# Substitutions in a nanobody against a Thermaceae ferredoxin subunit

The target is the ferredoxin subunit of nitrite reductase and ring-hydroxylating dioxygenase, from Thermaceae.

Target sequence: MWTPVARLSEFREGRLVVRRPEHKRPILLLHTGEEVFALEDLCTHDDGPLHEGEVEEGAIVCPRHGARFDLRTGRGTLPAPRPVKVFPVRVEGEVVYLDL

Starting nanobody, numbered sequentially along the chain: DVQLVESGGGLVQAGGSLRLSCAASGFTFSYYPMYWGRQAPGKGREWVSGISGLGSRTAYASSVKGRFTISRDNAKNTLYLQMNNLKPEDTALYYCVKARYIDVSSLHDEDNMDYWGQGTQVTVSS

Predicted structure:
């Protein structure tokens, strides 16, 4: 179900963390320039947040041990043992929707 | 507030070298691609070079490729441009530029050049 979760004006430095009652972990929204991505704010290597990581070449880089997570698929590189969950995103005007 | 302060410009003879520096503050430096731009007398601003936030990718205008090297030191919040084999046509006001967006598919993206510093003058004499 497409649910409004944020407005574009709420992003700071291309990032916004939102909490949803449907999910245990916060959701990290990233506005990378061409589109908005959404993924669990969780590095699967150390269970810490991803939102402090740097974004490069369509991936977010965990700041602690350098695991990369693809923003479209959630697929991670070593040392991450598992992908992160990603969410479908739709932006209409100023409003960001997730398919929750 | 975003602040970009360029330095290292000056007068140099053709064939010489200069190193430009840009001190950045007011934003998380490593999150953003950075650029050098320039404006020659009587001309518009042009893209010279770009570098990704982590420094893993760089790109150059064809007119400077092989002569200029962009780099960054994220621990010091500083962007650099090493300029070698300078030519009179390199004479321009050189600007440090912050990207608008945190990731882009191309480092040659003039639409992403958002905040420009005050610039440092480079003058190359014959």
């Amino acid at each position: 179900m497409w649910t409004p979760v944020a407005r574009l004006s709420e992003f700071r430095e291309g990032r916004l963390v939102v909490r949803r009652p449907e999910h245990k972990r916060p959701i990290l929204l990233l506005h990378t320039g061409e589109e908005v991505f959404a993924l669990e704010d969780l590095c699967t290597h150390d269970d810490g947040p991803l939102h402090e990581g740097e974004v490069e070449e369509g991936a977010i880089v965990c700041p602690r041990h350098g695991a990369r997570f693809d923003l479209r698929t959630g697929r991670g590189t070593l040392p991450a043992p598992r992908p992160v969950k990603v969410f479908p995103v739709r932006v209409e005007g100023e409003v960001v929707y997730l398919d929750l | 507030d975003v602040q970009l302060v360029e330095s290292g410009g000056g007068l140099v003879q053709a064939g010489g070298s200069l190193r430009l520096s840009c001190a950045a503050s007011g934003f998380t430096f490593s999150y953003y691609p950075m650029y050098w731009g320039r404006q020659a007398p009587g001309k518009g601003r042009e893209w010279v070079s770009g570098i990704s936030g982590l420094g893993s990718r760089t790109a150059y205008a064809s007119s400077v490729k092989g002569r200029f090297t962009i780099s960054r030191d994220n621990a010091k919040n500083t962007l650099y441009l090493q300029m070698n084999n300078l030519k009179p046509e390199d004479t321009a006001l050189y600007y440090c530029v912050k990207a608008r967006y945190i990731d882009v598919s191309s480092l040659h993206d003039e639409d992403n050049m958002d905040y420009w510093g005050q610039g440092t003058q480079v003058t190359v004499s014959s």

All structures and binding outcomes described here are computed, not measured.

## CDR1 and CDR2

Q: What does Thr28Lys/Ser56Ile do to the starting nanobody? Thr28 in CDR1 hydrogen-bonds to target Glu13, and Ser56 in CDR2 to target Glu56.

A: This step is predicted to weaken binding greatly, so the start remains the parent sequence. No reliable binding pose emerges. Losing the hydroxyls that bond to the glutamates may be responsible, though either substitution could dominate.

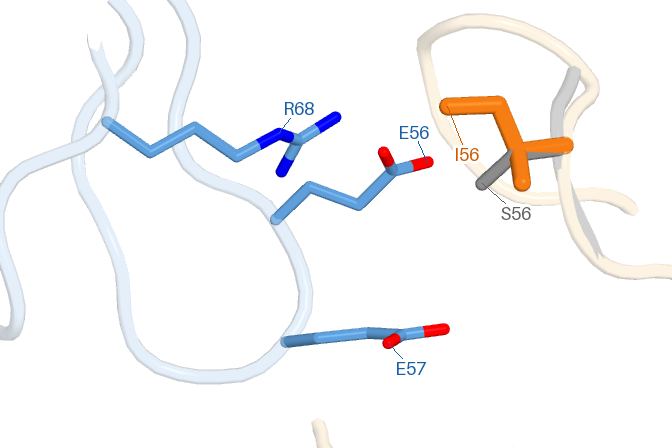
Ser56Ile overlaid on the parent's pose near target Glu56, Glu57 and Arg68, with the old side chain gray, the new one orange and target residues blue. These views use one predicted model apiece and draw its polar contacts as dashes; the text goes by what most predictions agree on, which may be fewer bonds.

Q: How does Tyr31Arg/Arg57Ile fare? Tyr31 rests against target Glu13 and Arg15, while Arg57 forms a salt bridge with target Glu57.

A: Binding is predicted to weaken sharply, and the nanobody cannot be placed with confidence. The new arginine may repel target Arg15, and isoleucine cannot keep the salt bridge.

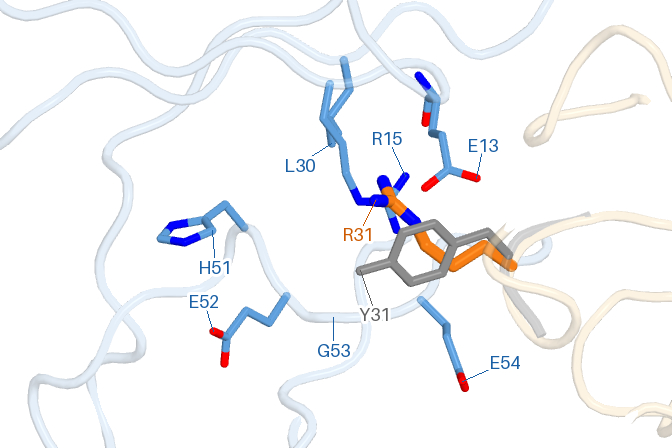
Tyr31Arg overlaid on the parent's pose near target Glu13, Arg15 and Glu52.

Q: What about Ser30Arg, where the CDR1 serine touches and hydrogen-bonds to target Glu54?

A: It is predicted to strengthen binding and enters the parent sequence. Arg30 forms a salt bridge with target Glu54 and a hydrogen bond to the backbone of target Glu52. A long, positive side chain probably suits this acidic loop.

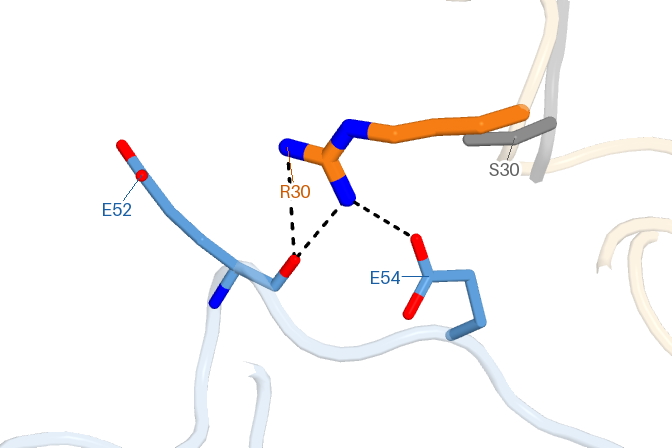
Ser30Arg beside target Glu52 and Glu54.

## Around the target's Glu52–Gly58 loop

Q: What follows from Ile102Glu/Asp103Gln in CDR3? Ile102 touches target Gly14, Thr32 and Val55. Asp103 lies against target Thr32, Val55 and Glu56 and hydrogen-bonds to the target backbone at Glu57 and Gly58.

A: The pair is predicted to weaken binding severely, leaving no dependable model of the complex. A charge in isoleucine's fairly nonpolar surroundings may be costly, but its effect cannot be separated from the loss of Asp103.

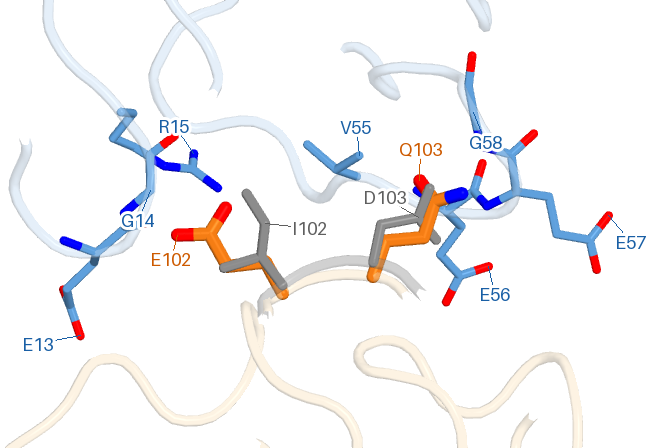
Ile102Glu/Asp103Gln overlaid on the parent's pose near target Gly14, Val55, Glu57 and Gly58.

Q: Leu54 in CDR2 lies across target Glu54, Glu56 and Val61. What does Leu54Arg do?

A: Binding is predicted to strengthen, and the substitution is carried forward. Arg54 touches the same residues and adds salt bridges to the glutamates, which apparently outweigh the nearby positive charge of target Arg68.

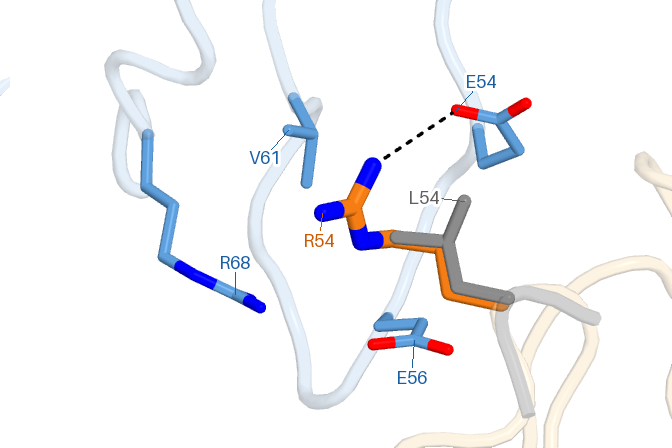
Leu54Arg among target Glu54, Glu56, Val61 and Arg68.

Q: What happens with Tyr31Phe/Gly53Ser? Tyr31 contacts target Glu13 and Arg15, whereas Gly53 in CDR2 has no consistent partner.

A: This step is predicted to strengthen binding, and both substitutions join the parent sequence. Phe31 keeps the ring's contacts and adds target Glu52, while Ser53 hydrogen-bonds to the backbone of target Val55. Arg30 gains a salt bridge to target Glu52. The nanobody backbone at Gly55 and Ser56 now bonds to target Glu56, although Arg54 loses its salt bridge there. The loops may fit more closely, but neither substitution can be credited alone.

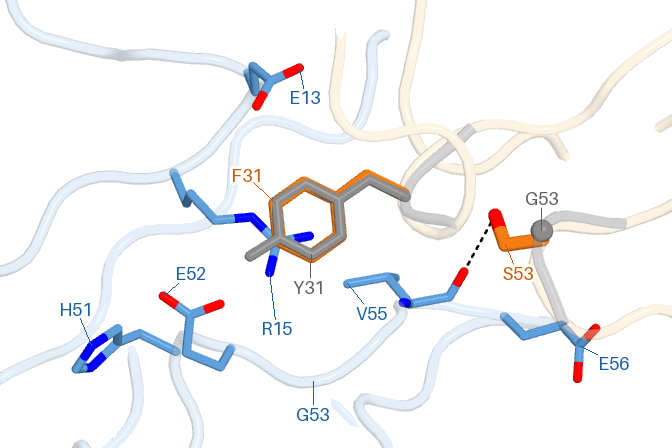
Tyr31Phe/Gly53Ser with target Glu13, Arg15, Glu52 and Val55.

Q: And Ser52Pro/Gly55Asn? Both CDR2 residues hydrogen-bond to target Glu56, Gly55 through its backbone.

A: Together they are predicted to weaken binding. Pro52 touches target Glu56 without a hydrogen bond, Asn55 only grazes it, and the nanobody's Ser56 loses its backbone bond to it. The thinner network around this glutamate is the likely cause.

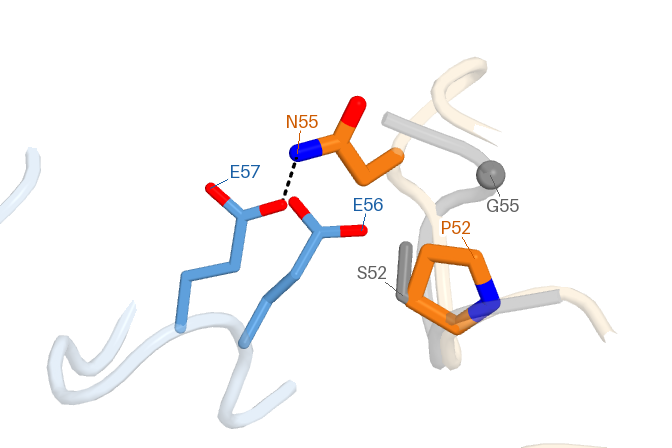
Ser52Pro/Gly55Asn beside target Glu56 and Glu57.

Q: How does Ser53Tyr fare, given that the serine hydrogen-bonds to the backbone of target Val55?

A: Tyrosine is predicted to weaken binding greatly, and no convincing pose results. A position that accepts glycine and serine probably lacks room for a ring.

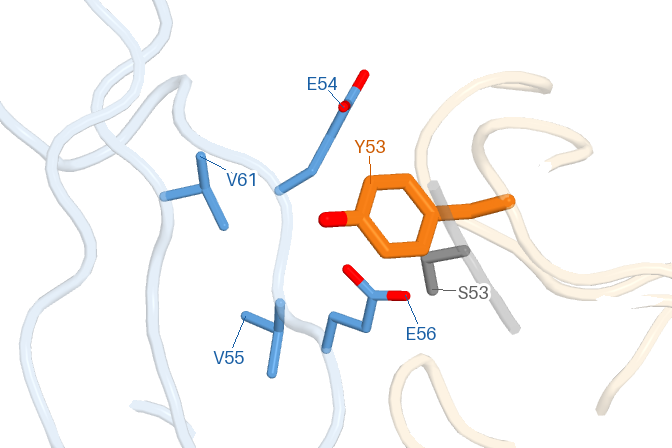
Ser53Tyr near target Glu54, Val55, Glu56 and Val61.

## CDR3 and the surface around target Thr32

Q: What does Ile102Tyr do where isoleucine meets target Gly14, Thr32 and Val55?

A: Binding is predicted to weaken. Tyr102 makes hydrogen bonds to target Arg15 and to the target backbone at Glu13, Gly14 and Thr32. However, Phe31 loses target Glu52, and target Glu56 loses its contact with Asp103 and its bond to the Ser56 backbone. The larger side chain may gain local bonds at the expense of the wider fit.

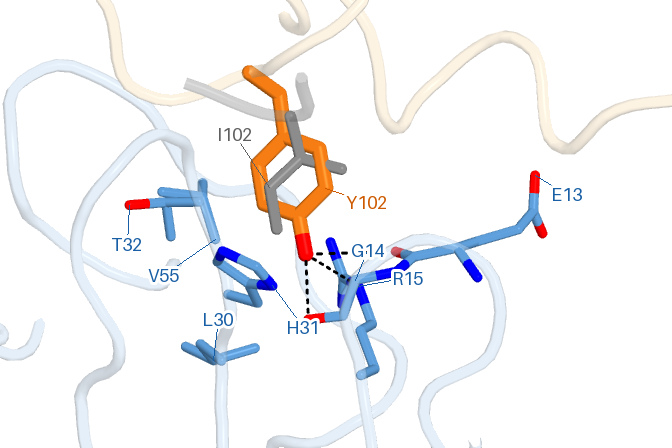
Ile102Tyr with target Glu13, Gly14, Arg15, Thr32 and Val55.

Q: What about Tyr101Phe/Asp103Leu? Tyr101 covers target Thr32 and Gly33, and Asp103 bonds to the target backbone at Glu57 and Gly58.

A: This step is predicted to weaken binding by a wide margin. Phe101 keeps the ring's contacts. Leu103 stays against the target and gains a backbone bond to its Thr32, but the bonds to target Glu57 and Gly58 disappear. That loss is a plausible cause, though it is not tested alone.

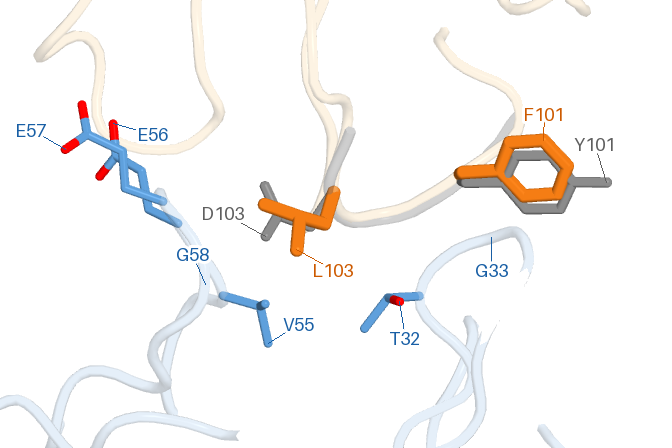
Tyr101Phe/Asp103Leu with target Thr32, Gly33, Glu57 and Gly58.

Q: What comes of Ser53Asn/Ile102Gln? Ser53 bonds to the backbone of target Val55, a residue Ile102 touches along with target Gly14 and Thr32.

A: Binding is predicted to weaken steeply, with no trustworthy pose to inspect. Asparagine may crowd position 53, glutamine may be too polar for position 102, or both.

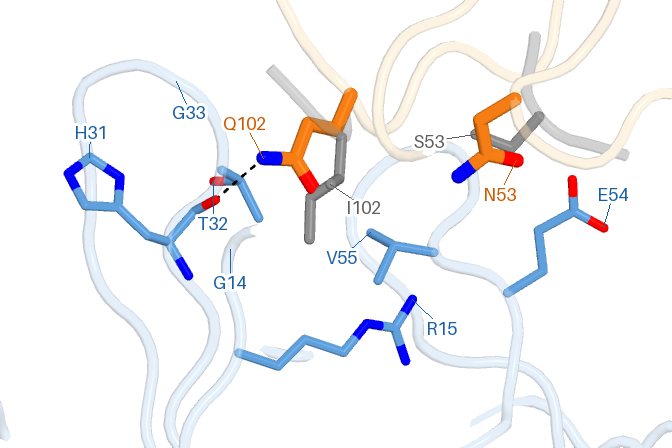
Ser53Asn/Ile102Gln near target Gly14, Thr32, Glu54 and Val55.

## Beside target Arg15 and Arg68

Q: Phe31 in CDR1 sits against target Glu13, Arg15 and Glu52. What does Phe31His change?

A: This substitution alone is predicted to weaken binding greatly. His31 hydrogen-bonds to target Glu13 and still touches Arg15, but no longer lies against Glu13 or Glu52. The site seems to prefer the broader ring of phenylalanine or tyrosine to an added polar bond.

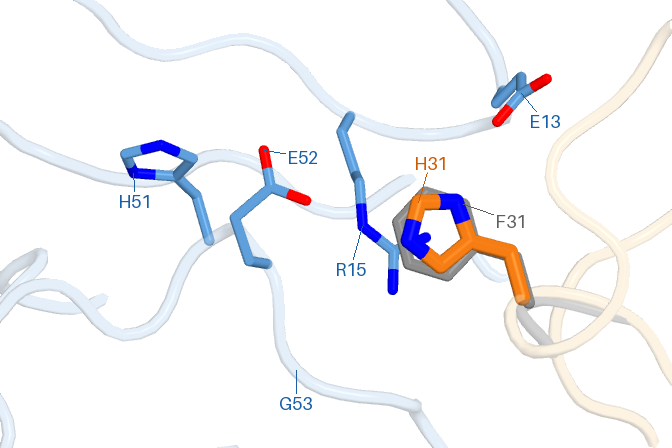
Phe31His beside target Glu13, Arg15 and Glu52.

Q: How does Arg54Val/Gly55Arg fare in CDR2? Arg54 touches target Glu54, Glu56 and Val61, with a salt bridge to the first, and the Gly55 backbone bonds to target Glu56.

A: The pair is predicted to weaken binding sharply. Val54 loses the salt bridge and the contact with target Val61. Arg55 keeps the backbone bond but sits near target Arg68 without forming a salt bridge, suggesting that positive charge helps only when well placed.

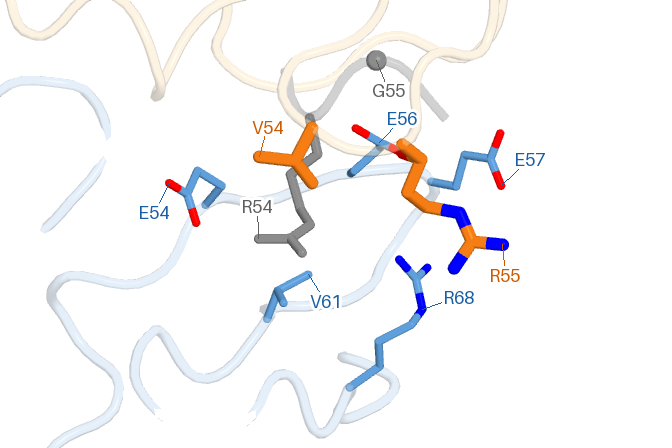
Arg54Val/Gly55Arg with target Glu54, Glu56, Val61 and Arg68.

## CDR3 and CDR1 against the target's loops

Q: What does Asp103Tyr do? The aspartate touches target Thr32, Val55 and Glu56 and bonds to the target backbone at Glu57 and Gly58.

A: It is predicted to leave binding about the same and is not kept. Tyr103 extends along target Glu57 and Gly58 and still bonds to the Gly58 backbone, while Ile102 loses target Val55. The gains and losses probably cancel.

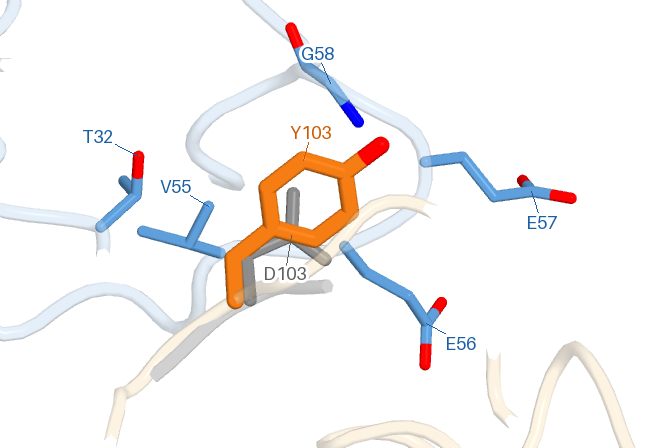
Asp103Tyr with target Thr32 and Val55 through Gly58.

Q: And Tyr101Met, where the ring lies on target Thr32 and Gly33?

A: Predicted binding is essentially unchanged, so the parent sequence keeps tyrosine. Met101 holds those contacts and reaches target Glu34, and Ile102 gains a backbone bond to target Thr32. An aromatic ring appears unnecessary here.

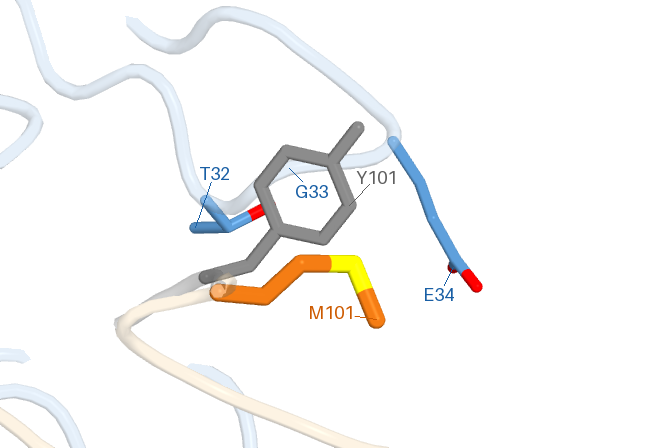
Tyr101Met beside target Thr32, Gly33 and Glu34.

Q: What happens with Arg30Lys/Tyr32Asp in CDR1? Arg30 forms salt bridges with target Glu52 and Glu54 and bonds to the Glu52 backbone, while Tyr32 touches target Glu13.

A: This step is predicted to weaken binding greatly, and the pose becomes uncertain. Asp32 may repel target Glu13, and lysine may not reproduce arginine's spread of bonds.

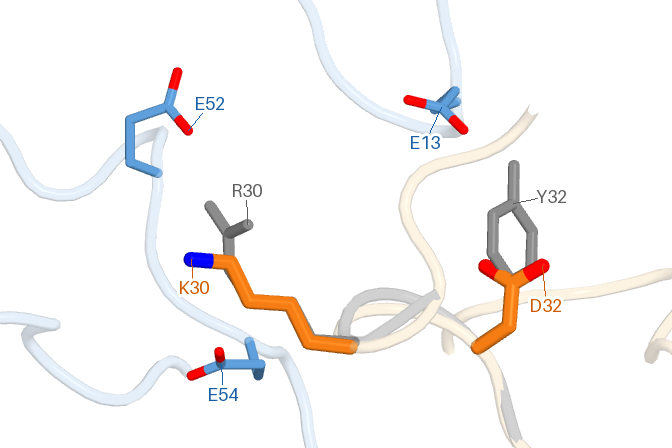
Arg30Lys/Tyr32Asp overlaid on the parent's pose near target Glu13, Glu52 and Glu54.

## The whole interface

The best design carries Ser30Arg/Tyr31Phe/Gly53Ser/Leu54Arg. Together these substitutions are predicted to strengthen binding greatly over the start, with a confidently modelled interface.

Final sequence: DVQLVESGGGLVQAGGSLRLSCAASGFTFRFYPMYWGRQAPGKGREWVSGISSRGSRTAYASSVKGRFTISRDNAKNTLYLQMNNLKPEDTALYYCVKARYIDVSSLHDEDNMDYWGQGTQVTVSS

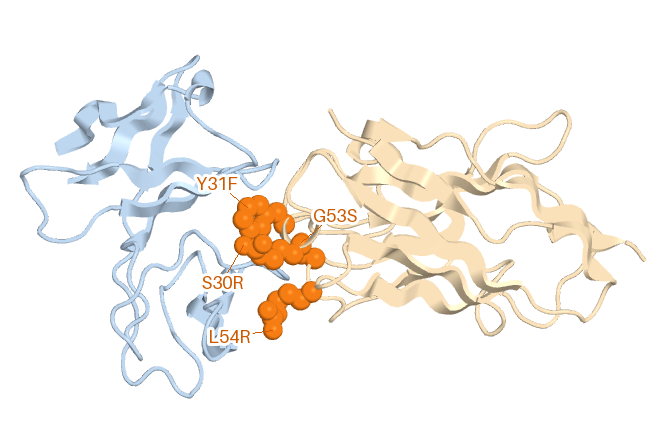
The final complex, with the target pale blue, the nanobody pale orange and side chains that differ from the start as orange spheres.

The predictions favor a binder that meets the target's acidic loop with well-placed arginines: Arg30 at target Glu52 and Glu54, Arg54 at target Glu54, and the retained Arg57 at target Glu57. They also favor small CDR2 residues, with Ser52, Gly55 and Ser56 hydrogen-bonding to target Glu56, and Ser53 to the backbone of target Val55. The nanobody's Thr28, Phe31 and Tyr32 gather around target Glu13, with a six-membered aromatic ring preferred at position 31.

In CDR3, the predictions favor isoleucine at 102, accept tyrosine or methionine at 101, and accept aspartate or tyrosine at 103, both of which bond to the target's backbone. They disfavor bulk at nanobody position 53, histidine at 31 and tyrosine at 102. Less certainly, because the substitutions come in pairs, they also disfavor glutamate or glutamine at 102, an acid at 32, moving the arginine from 54 to 55, and removing hydrogen bonds to target Glu56.